# Reading a nanobody interface, replacement by replacement

Our starting design is a nanobody (VHH) modelled against a DUF3263 domain-containing protein from an unclassified Rhodococcus. All structures and binding effects here come from a predictive model, not from laboratory measurement.

Target, possibly one domain of the protein: MLLKSDRAILDFALKWLPWGGGSDEDIMVGFGLSAVQFYSRLQAFLDSGARPQDLNETNVVELYRLCNSHLAQVRRLRK

Starting binder: QVKLQESGGGLVQPGGSLRLSCASSVPLSSLSAIGWYRQAPGKQRELVAGIAGRDKLIYADSVKGRFTISRDDAKNTVFLQMNSLTTEDTAVYYCNALVRVGVSIDQYWGQGTQVTVSS

In silico complex, binder last:
């Protein structure tokens, strides 16, 4: 069972997945979240094990890759 | 509402070239992304080339170096130049645009244009 906010985050990420993710601006305008907050919430959702029927294992793998890419970038900037 | 119209598909020999066009009913600057998917028989639809945001170019690995996406803002049109075509490029090519509406992303698709590369 998805919370409405988790559903919206997942929908956004899935639609942008082939494009390498949405821009930080689109995320902030749409969700009021920084990229770190957005991808951390998405990663936490994936870690919860919830799998709505439109989320297949291929997309899960690619969503994890997306999260890791954006979160690793933030870690580099903190150095 | 965004309407997308593809043109330029056809039959071509291996090694040949085609140029696809996608005309948008709205200015390209109003789109969050626009680009080309393709679907070959028996396969899933895949992103081939795209422009995200202002200037981020995206290409599938299978087409890098052979395909070039470009835009003409005055004509509200995006182009896909396809060179060095092989039979594996045979597919229906679809124009796709993304538009941000609040937290939602709306997708718009053209009707598709057939590209056939015959050996």
């Amino acid at each position: 069972m998805l919370l409405k906010s988790d559903r919206a985050i997942l929908d956004f990420a899935l639609k942008w997945l082939p494009w390498g993710g949405g821009s930080d601006e689109d995320i902030m305008v749409g969700f009021g979240l920084s990229a770190v907050q957005f991808y951390s919430r998405l990663q936490a959702f994936l870690d919860s094990g919830a799998r709505p029927q439109d989320l297949n294992e291929t997309n899960v793998v690619e969503l994890y890759r997306l999260c890791n890419s954006h979160l690793a970038q933030v870690r580099r900037l903190r150095k | 509402q965004v309407k997308l119209q593809e043109s330029g598909g056809g039959l071509v020999q291996p090694g040949g070239s085609l140029r696809l066009s996608c005309a948008s009913s709205v200015p390209l600057s109003s789109l969050s992304a626009i680009g080309w998917y393709r679907q070959a028989p028996g396969k899933q639809r895949e992103l081939v080339a795209g422009i995200a945001g202002r200037d981020k170019l995206i290409y599938a690995d299978s087409v890098k170096g052979r395909f070039t996406i470009s835009r003409d803002d005055a004509k509200n049109t995006v182009f896909l130049q396809m060179n060095s075509l092989t039979t594996e490029d045979t597919a229906v090519y679809y124009c796709n645009a993304l538009v941000r509406v609040g937290v939602s992303i709306d997708q718009y698709w053209g009707q598709g244009t057939q590209v056939t590369v015959s050996s």

Numbering runs sequentially along each chain rather than by an antibody scheme.

The binder gathers around two target tryptophans, W16 and W19. In CDR1, S32 rests against W16 and A33 against both. Framework L47 covers target P18 and W19, while CDR2 packs I58 on W19 and hydrogen-bonds to its backbone through K56.

In CDR3, L98 touches both tryptophans, R100 lies along target D26 and V29 with a salt bridge to D26, and V103 meets target G30 and F31. Binder I105 packs against target F12, K15 and W16 and makes a backbone hydrogen bond to K15.

Each mutant is built on, and compared with, the best design so far, which we call the reference.

## 1. G102L

The sequence containing G102L is predicted to bind about as tightly as the reference. The CDR3 glycine only grazes target G30, and with leucine the model finds no dependable pose, so we have no contacts to explain the tie. Glycine stays.

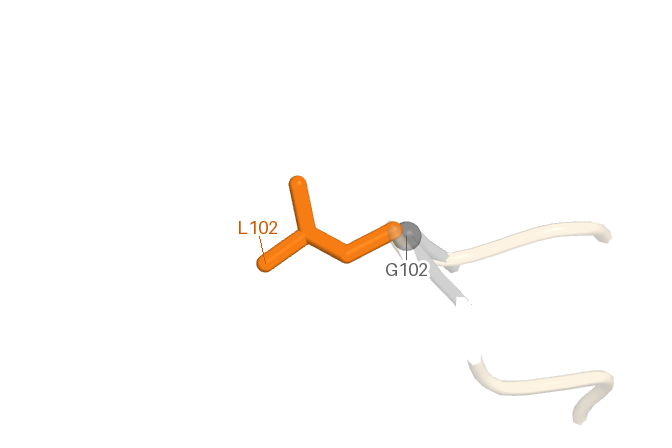
G102L, with no target residue close enough to draw; close-ups show old side chains in gray, new ones in orange and target residues in blue. In every panel, a dashed line is a polar contact in that particular model; the text goes by what most predictions agree on, which may be fewer bonds.

## 2. S32R + I105M

When S32R + I105M is applied, binding should strengthen. In CDR1, arginine keeps serine's contact with target W16 and adds a salt bridge to D26. In CDR3, methionine retains the packing on target F12 and W16 and the backbone bond to K15, but trades K15 packing for D26. Binder R100 also gains a hydrogen bond to the D26 backbone.

Closer engagement of this aspartate plausibly helps, though we cannot credit either replacement alone. Both enter the reference.

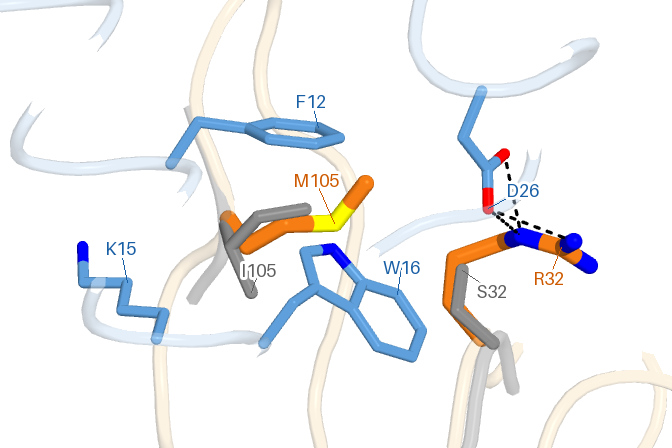
S32R + I105M beside target F12, K15, W16 and D26.

## 3. R32Y

Set against the reference, R32Y falls far behind in predicted binding. Arginine lies on target W16 and pairs with D26, whereas tyrosine yields no reliable pose. A bulky, neutral ring probably suits this acidic spot poorly. We keep R32.

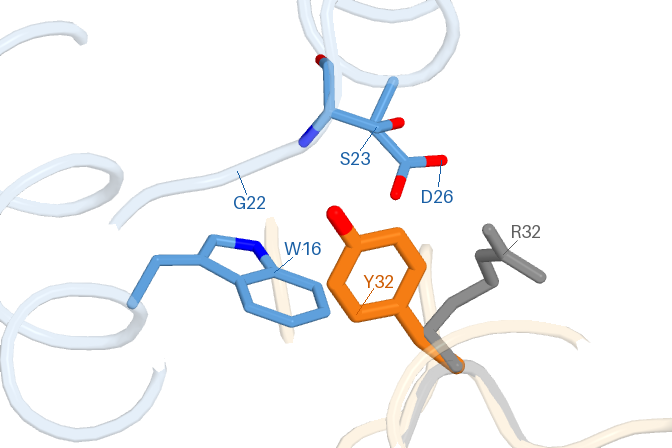
R32Y laid onto the earlier design's pose, near target W16, S23 and D26.

## 4. R32F

Introducing R32F sharply decreases predicted affinity, and again the model cannot place the binder with confidence. Phenylalanine might in principle stack on target W16, but it has no polar group to offer D26. The reference stands.

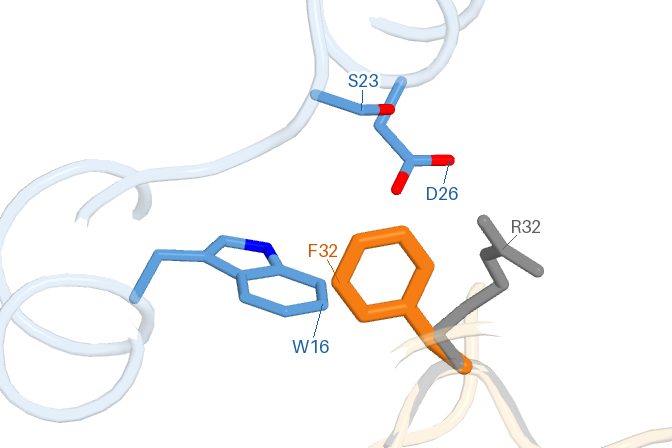
R32F overlaid on the earlier design's pose, with target W16, S23 and D26.

## 5. I34R

Given I34R, the model expects improved binding. Both isoleucine and arginine merely brush target W19 from this CDR1 position, and binder V103 loses its contact with target F31. These contacts do not explain the gain. R34 joins R32 and M105 in the reference.

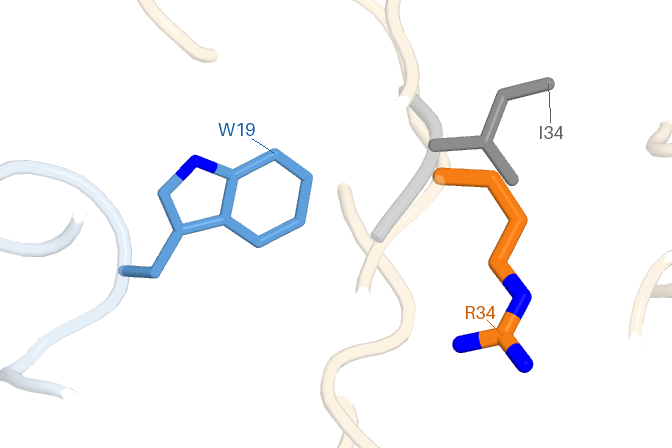
I34R next to target W19.

## 6. R32N

Here is what R32N does in the model: it lowers affinity. Asparagine still packs on target W16, but the salt bridge to D26 becomes a neutral hydrogen bond. Binder Y37, in the framework, gains a hydrogen bond to target W19.

The loss is milder than with the aromatic rings, suggesting that a polar partner for D26 partly substitutes for a charged one. Arginine remains.

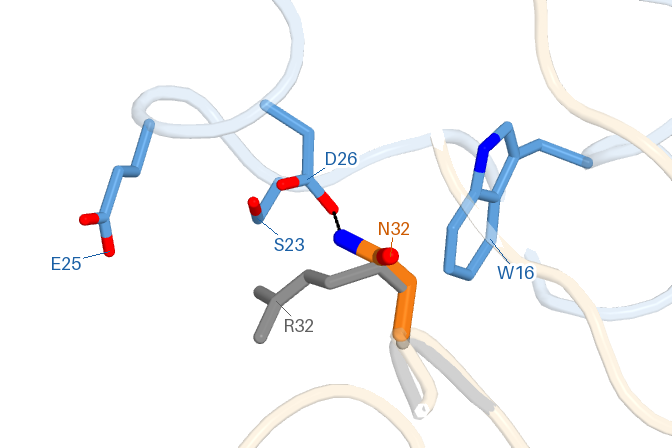
R32N among target W16, S23, E25 and D26.

## 7. M105W

The sequence containing M105W is predicted to bind far more loosely. Tryptophan preserves methionine's contacts with target F12, W16 and D26 and the backbone bond to K15. It gives up packing on K15, and binder V103 leaves target G30.

Those changes look modest for so large a drop. Perhaps the rigid double ring fits this space less well than a slimmer aliphatic chain. We keep M105.

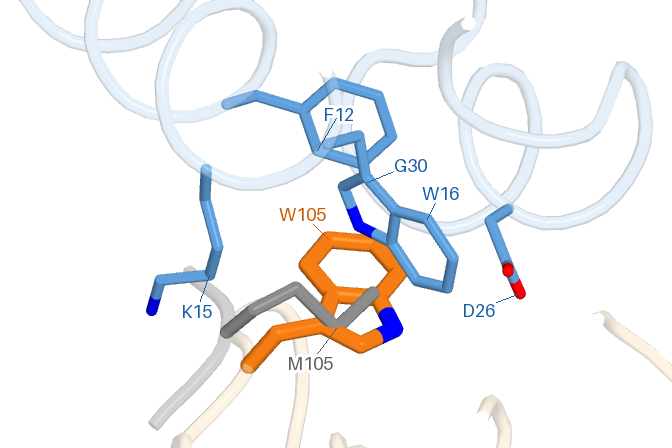
M105W with target F12, K15, W16, D26 and G30.

## 8. R100S

When R100S is applied, binding should weaken greatly. This CDR3 arginine packs along target D26 and V29, forms a salt bridge with D26 and hydrogen-bonds to its backbone. With serine, no trustworthy pose emerges. Being short and uncharged, it presumably cannot take over that work, and R100 is retained.

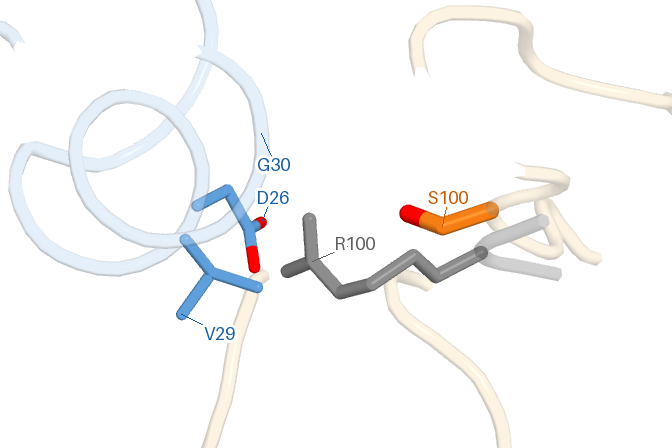
R100S near target D26, V29 and G30.

## 9. R32M

R32M underperforms the reference by a wide predicted margin, leaving the binder's placement uncertain. Methionine is long and flexible like arginine, but cannot form a salt bridge with target D26. We infer that reach alone is insufficient here, and keep the arginine.

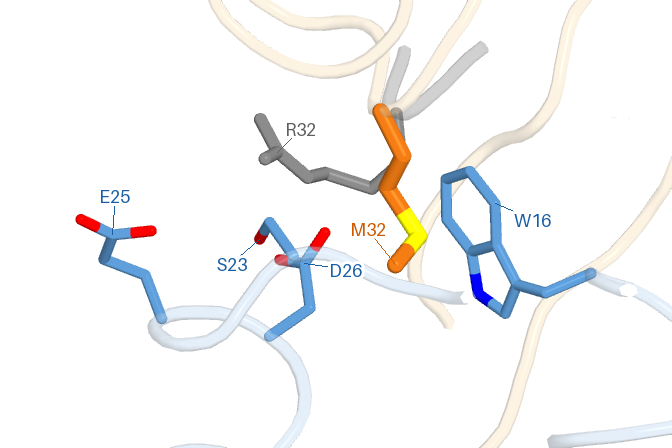
R32M beside target W16, S23, E25 and D26.

## 10. V103M

Introducing V103M leaves predicted affinity essentially unchanged. Valine in CDR3 packs on target G30, which methionine only skims, and the bond from binder Y37 to target W19 appears again. The G30 contact may simply contribute little. Valine stays.

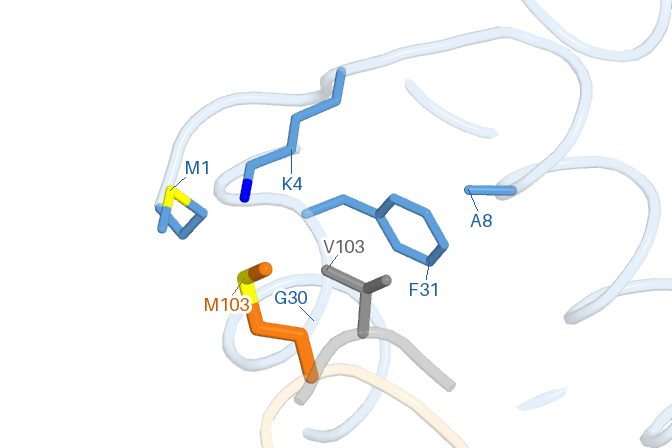
V103M with target M1, K4, A8, G30 and F31.

## 11. R34M + A52V

Given R34M + A52V, the model expects greatly diminished binding. Methionine, like arginine, has only marginal contact with target W19. In CDR2, valine packs on target W16 and W19, which alanine scarcely reaches, and binder Y37 bonds to W19.

The added contacts do not account for the loss, and we cannot tell which replacement causes it. Neither is kept.

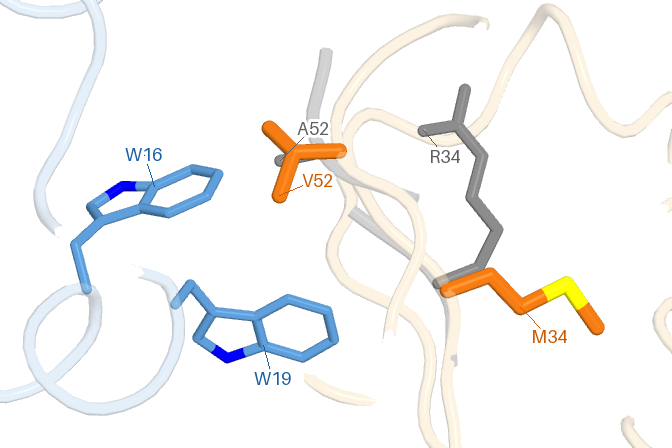
R34M + A52V near target W16 and W19.

## 12. R34V + M105I

In the model, R34V + M105I keeps affinity about where it is. Valine stays at the fringe of target W19, and binder Y37 again bonds to that tryptophan. Isoleucine loses methionine's contact with target D26 but holds F12, K15 and W16, including the backbone bond.

Either both replacements are tolerated or their effects cancel. The reference keeps R34 and M105.

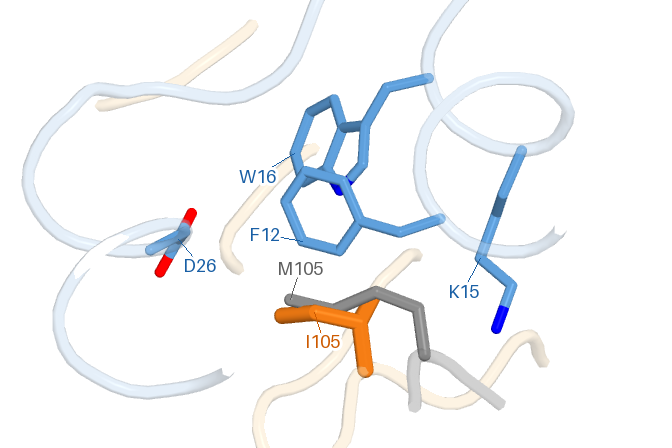
The M105I replacement against target F12, K15, W16 and D26.

## 13. R32Y

The sequence containing R32Y, now built on the reference with R34, is predicted to bind much more loosely. As before, removing the arginine that spans target W16 and D26 leaves no credible pose. The extra arginine nearby apparently cannot stand in for it, so R32 remains.

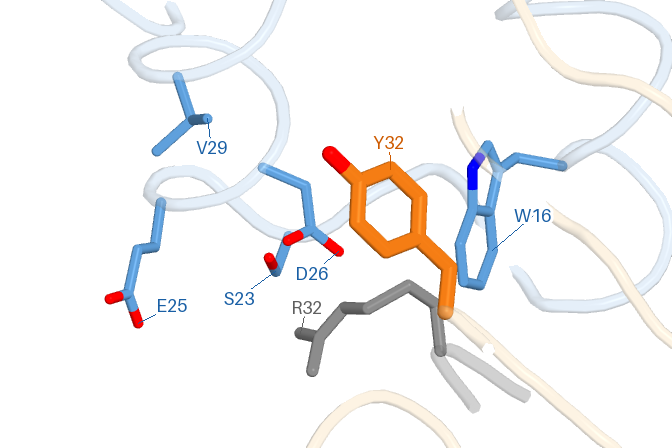
R32Y with target W16, S23, E25, D26 and V29.

## 14. A52K

When A52K is applied, binding should strengthen greatly. Where alanine hardly meets target W16 and W19, lysine packs on both and hydrogen-bonds to the backbone of W19 and G21. Binder R32 adds packing on target D26, and binder Y37 packs on P18 and bonds to W19. Meanwhile, binder L98 lets go of target W19, and V103 of G30.

Lysine's hydrocarbon stem can lie against aromatic rings while its amino group reaches backbone carbonyls. Valine offers only the packing, so the polar tip may be the difference, although valine was never tested alone. K52 enters the reference.

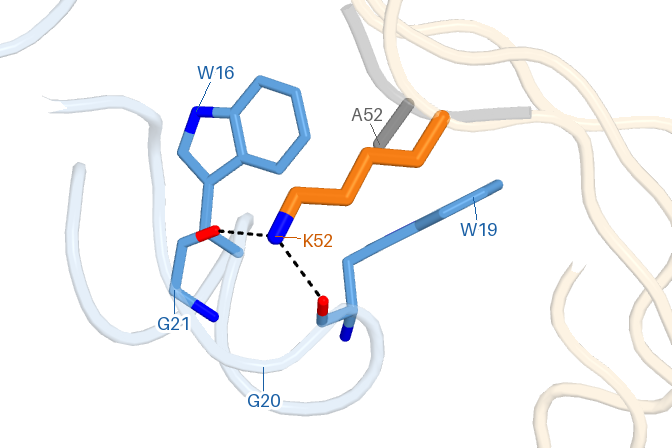
A52K among target W16, W19, G20 and G21.

## 15. R32W

Against this reference, R32W ranks far lower in predicted binding. Arginine packs on target W16 and D26 and supplies a salt bridge, while tryptophan gives no convincing pose. As with the other rings, uncharged bulk seems a poor match. R32 stays.

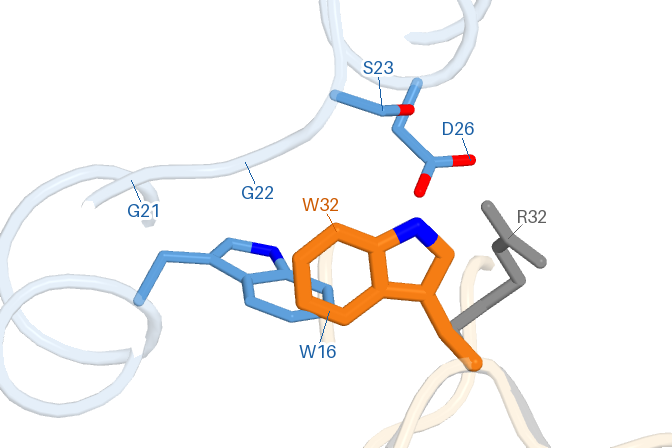
R32W placed on the earlier design's pose, near target W16, G21, G22, S23 and D26.

## 16. I51M + D106Q

Introducing I51M + D106Q leaves predicted affinity about the same. Before and after, position 51 in CDR2 only grazes target W19, and position 106 in CDR3 only grazes target K15. Both are probably too peripheral to matter much, and neither replacement is carried forward.

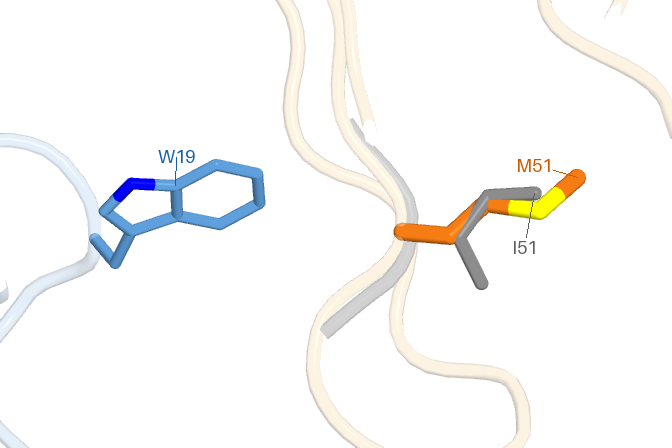
The I51M replacement beside target W19.

## The resulting design

The best design is mutant 14, carrying S32R + I34R + A52K + I105M. It is predicted to bind far better than the start, with a confidently modelled interface.

Final binder: QVKLQESGGGLVQPGGSLRLSCASSVPLSSLRARGWYRQAPGKQRELVAGIKGRDKLIYADSVKGRFTISRDDAKNTVFLQMNSLTTEDTAVYYCNALVRVGVSMDQYWGQGTQVTVSS

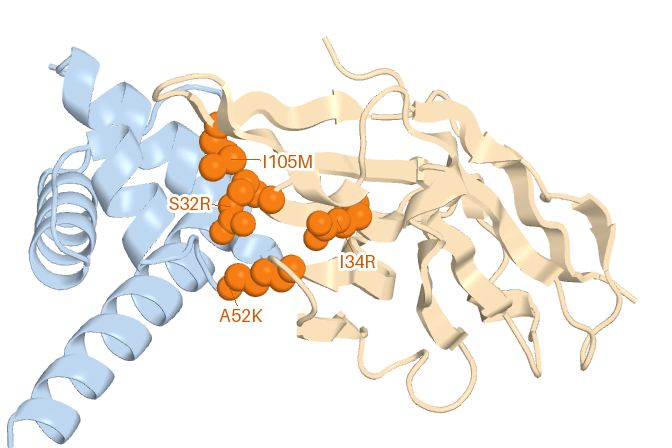
The whole final complex, with the target pale blue, the binder pale orange and side chains that differ from the start as orange spheres.

## What this target wants

The predictions favor two arginines, at binder positions 32 and 100, paired with target D26. Asparagine is a weaker substitute at 32. Large neutral side chains there, or serine at 100, are best avoided.

Around target W16 and W19, they favor lysine at 52, which combines packing with hydrogen bonds to the target backbone. Binder A33, Y37, L47, I58 and L98 complete a largely hydrophobic cover over the target's K15 to W19 stretch, though none was varied.

Position 105 suits an aliphatic side chain, methionine or apparently isoleucine, lying against target F12 and W16 with its backbone bonded to K15. Tryptophan there is disfavored, as is the pair R34M + A52V. Arginine beats isoleucine at 34 for reasons the contacts do not reveal, and the replacements tried at the marginal positions 51, 102, 103 and 106 bring no predicted gain.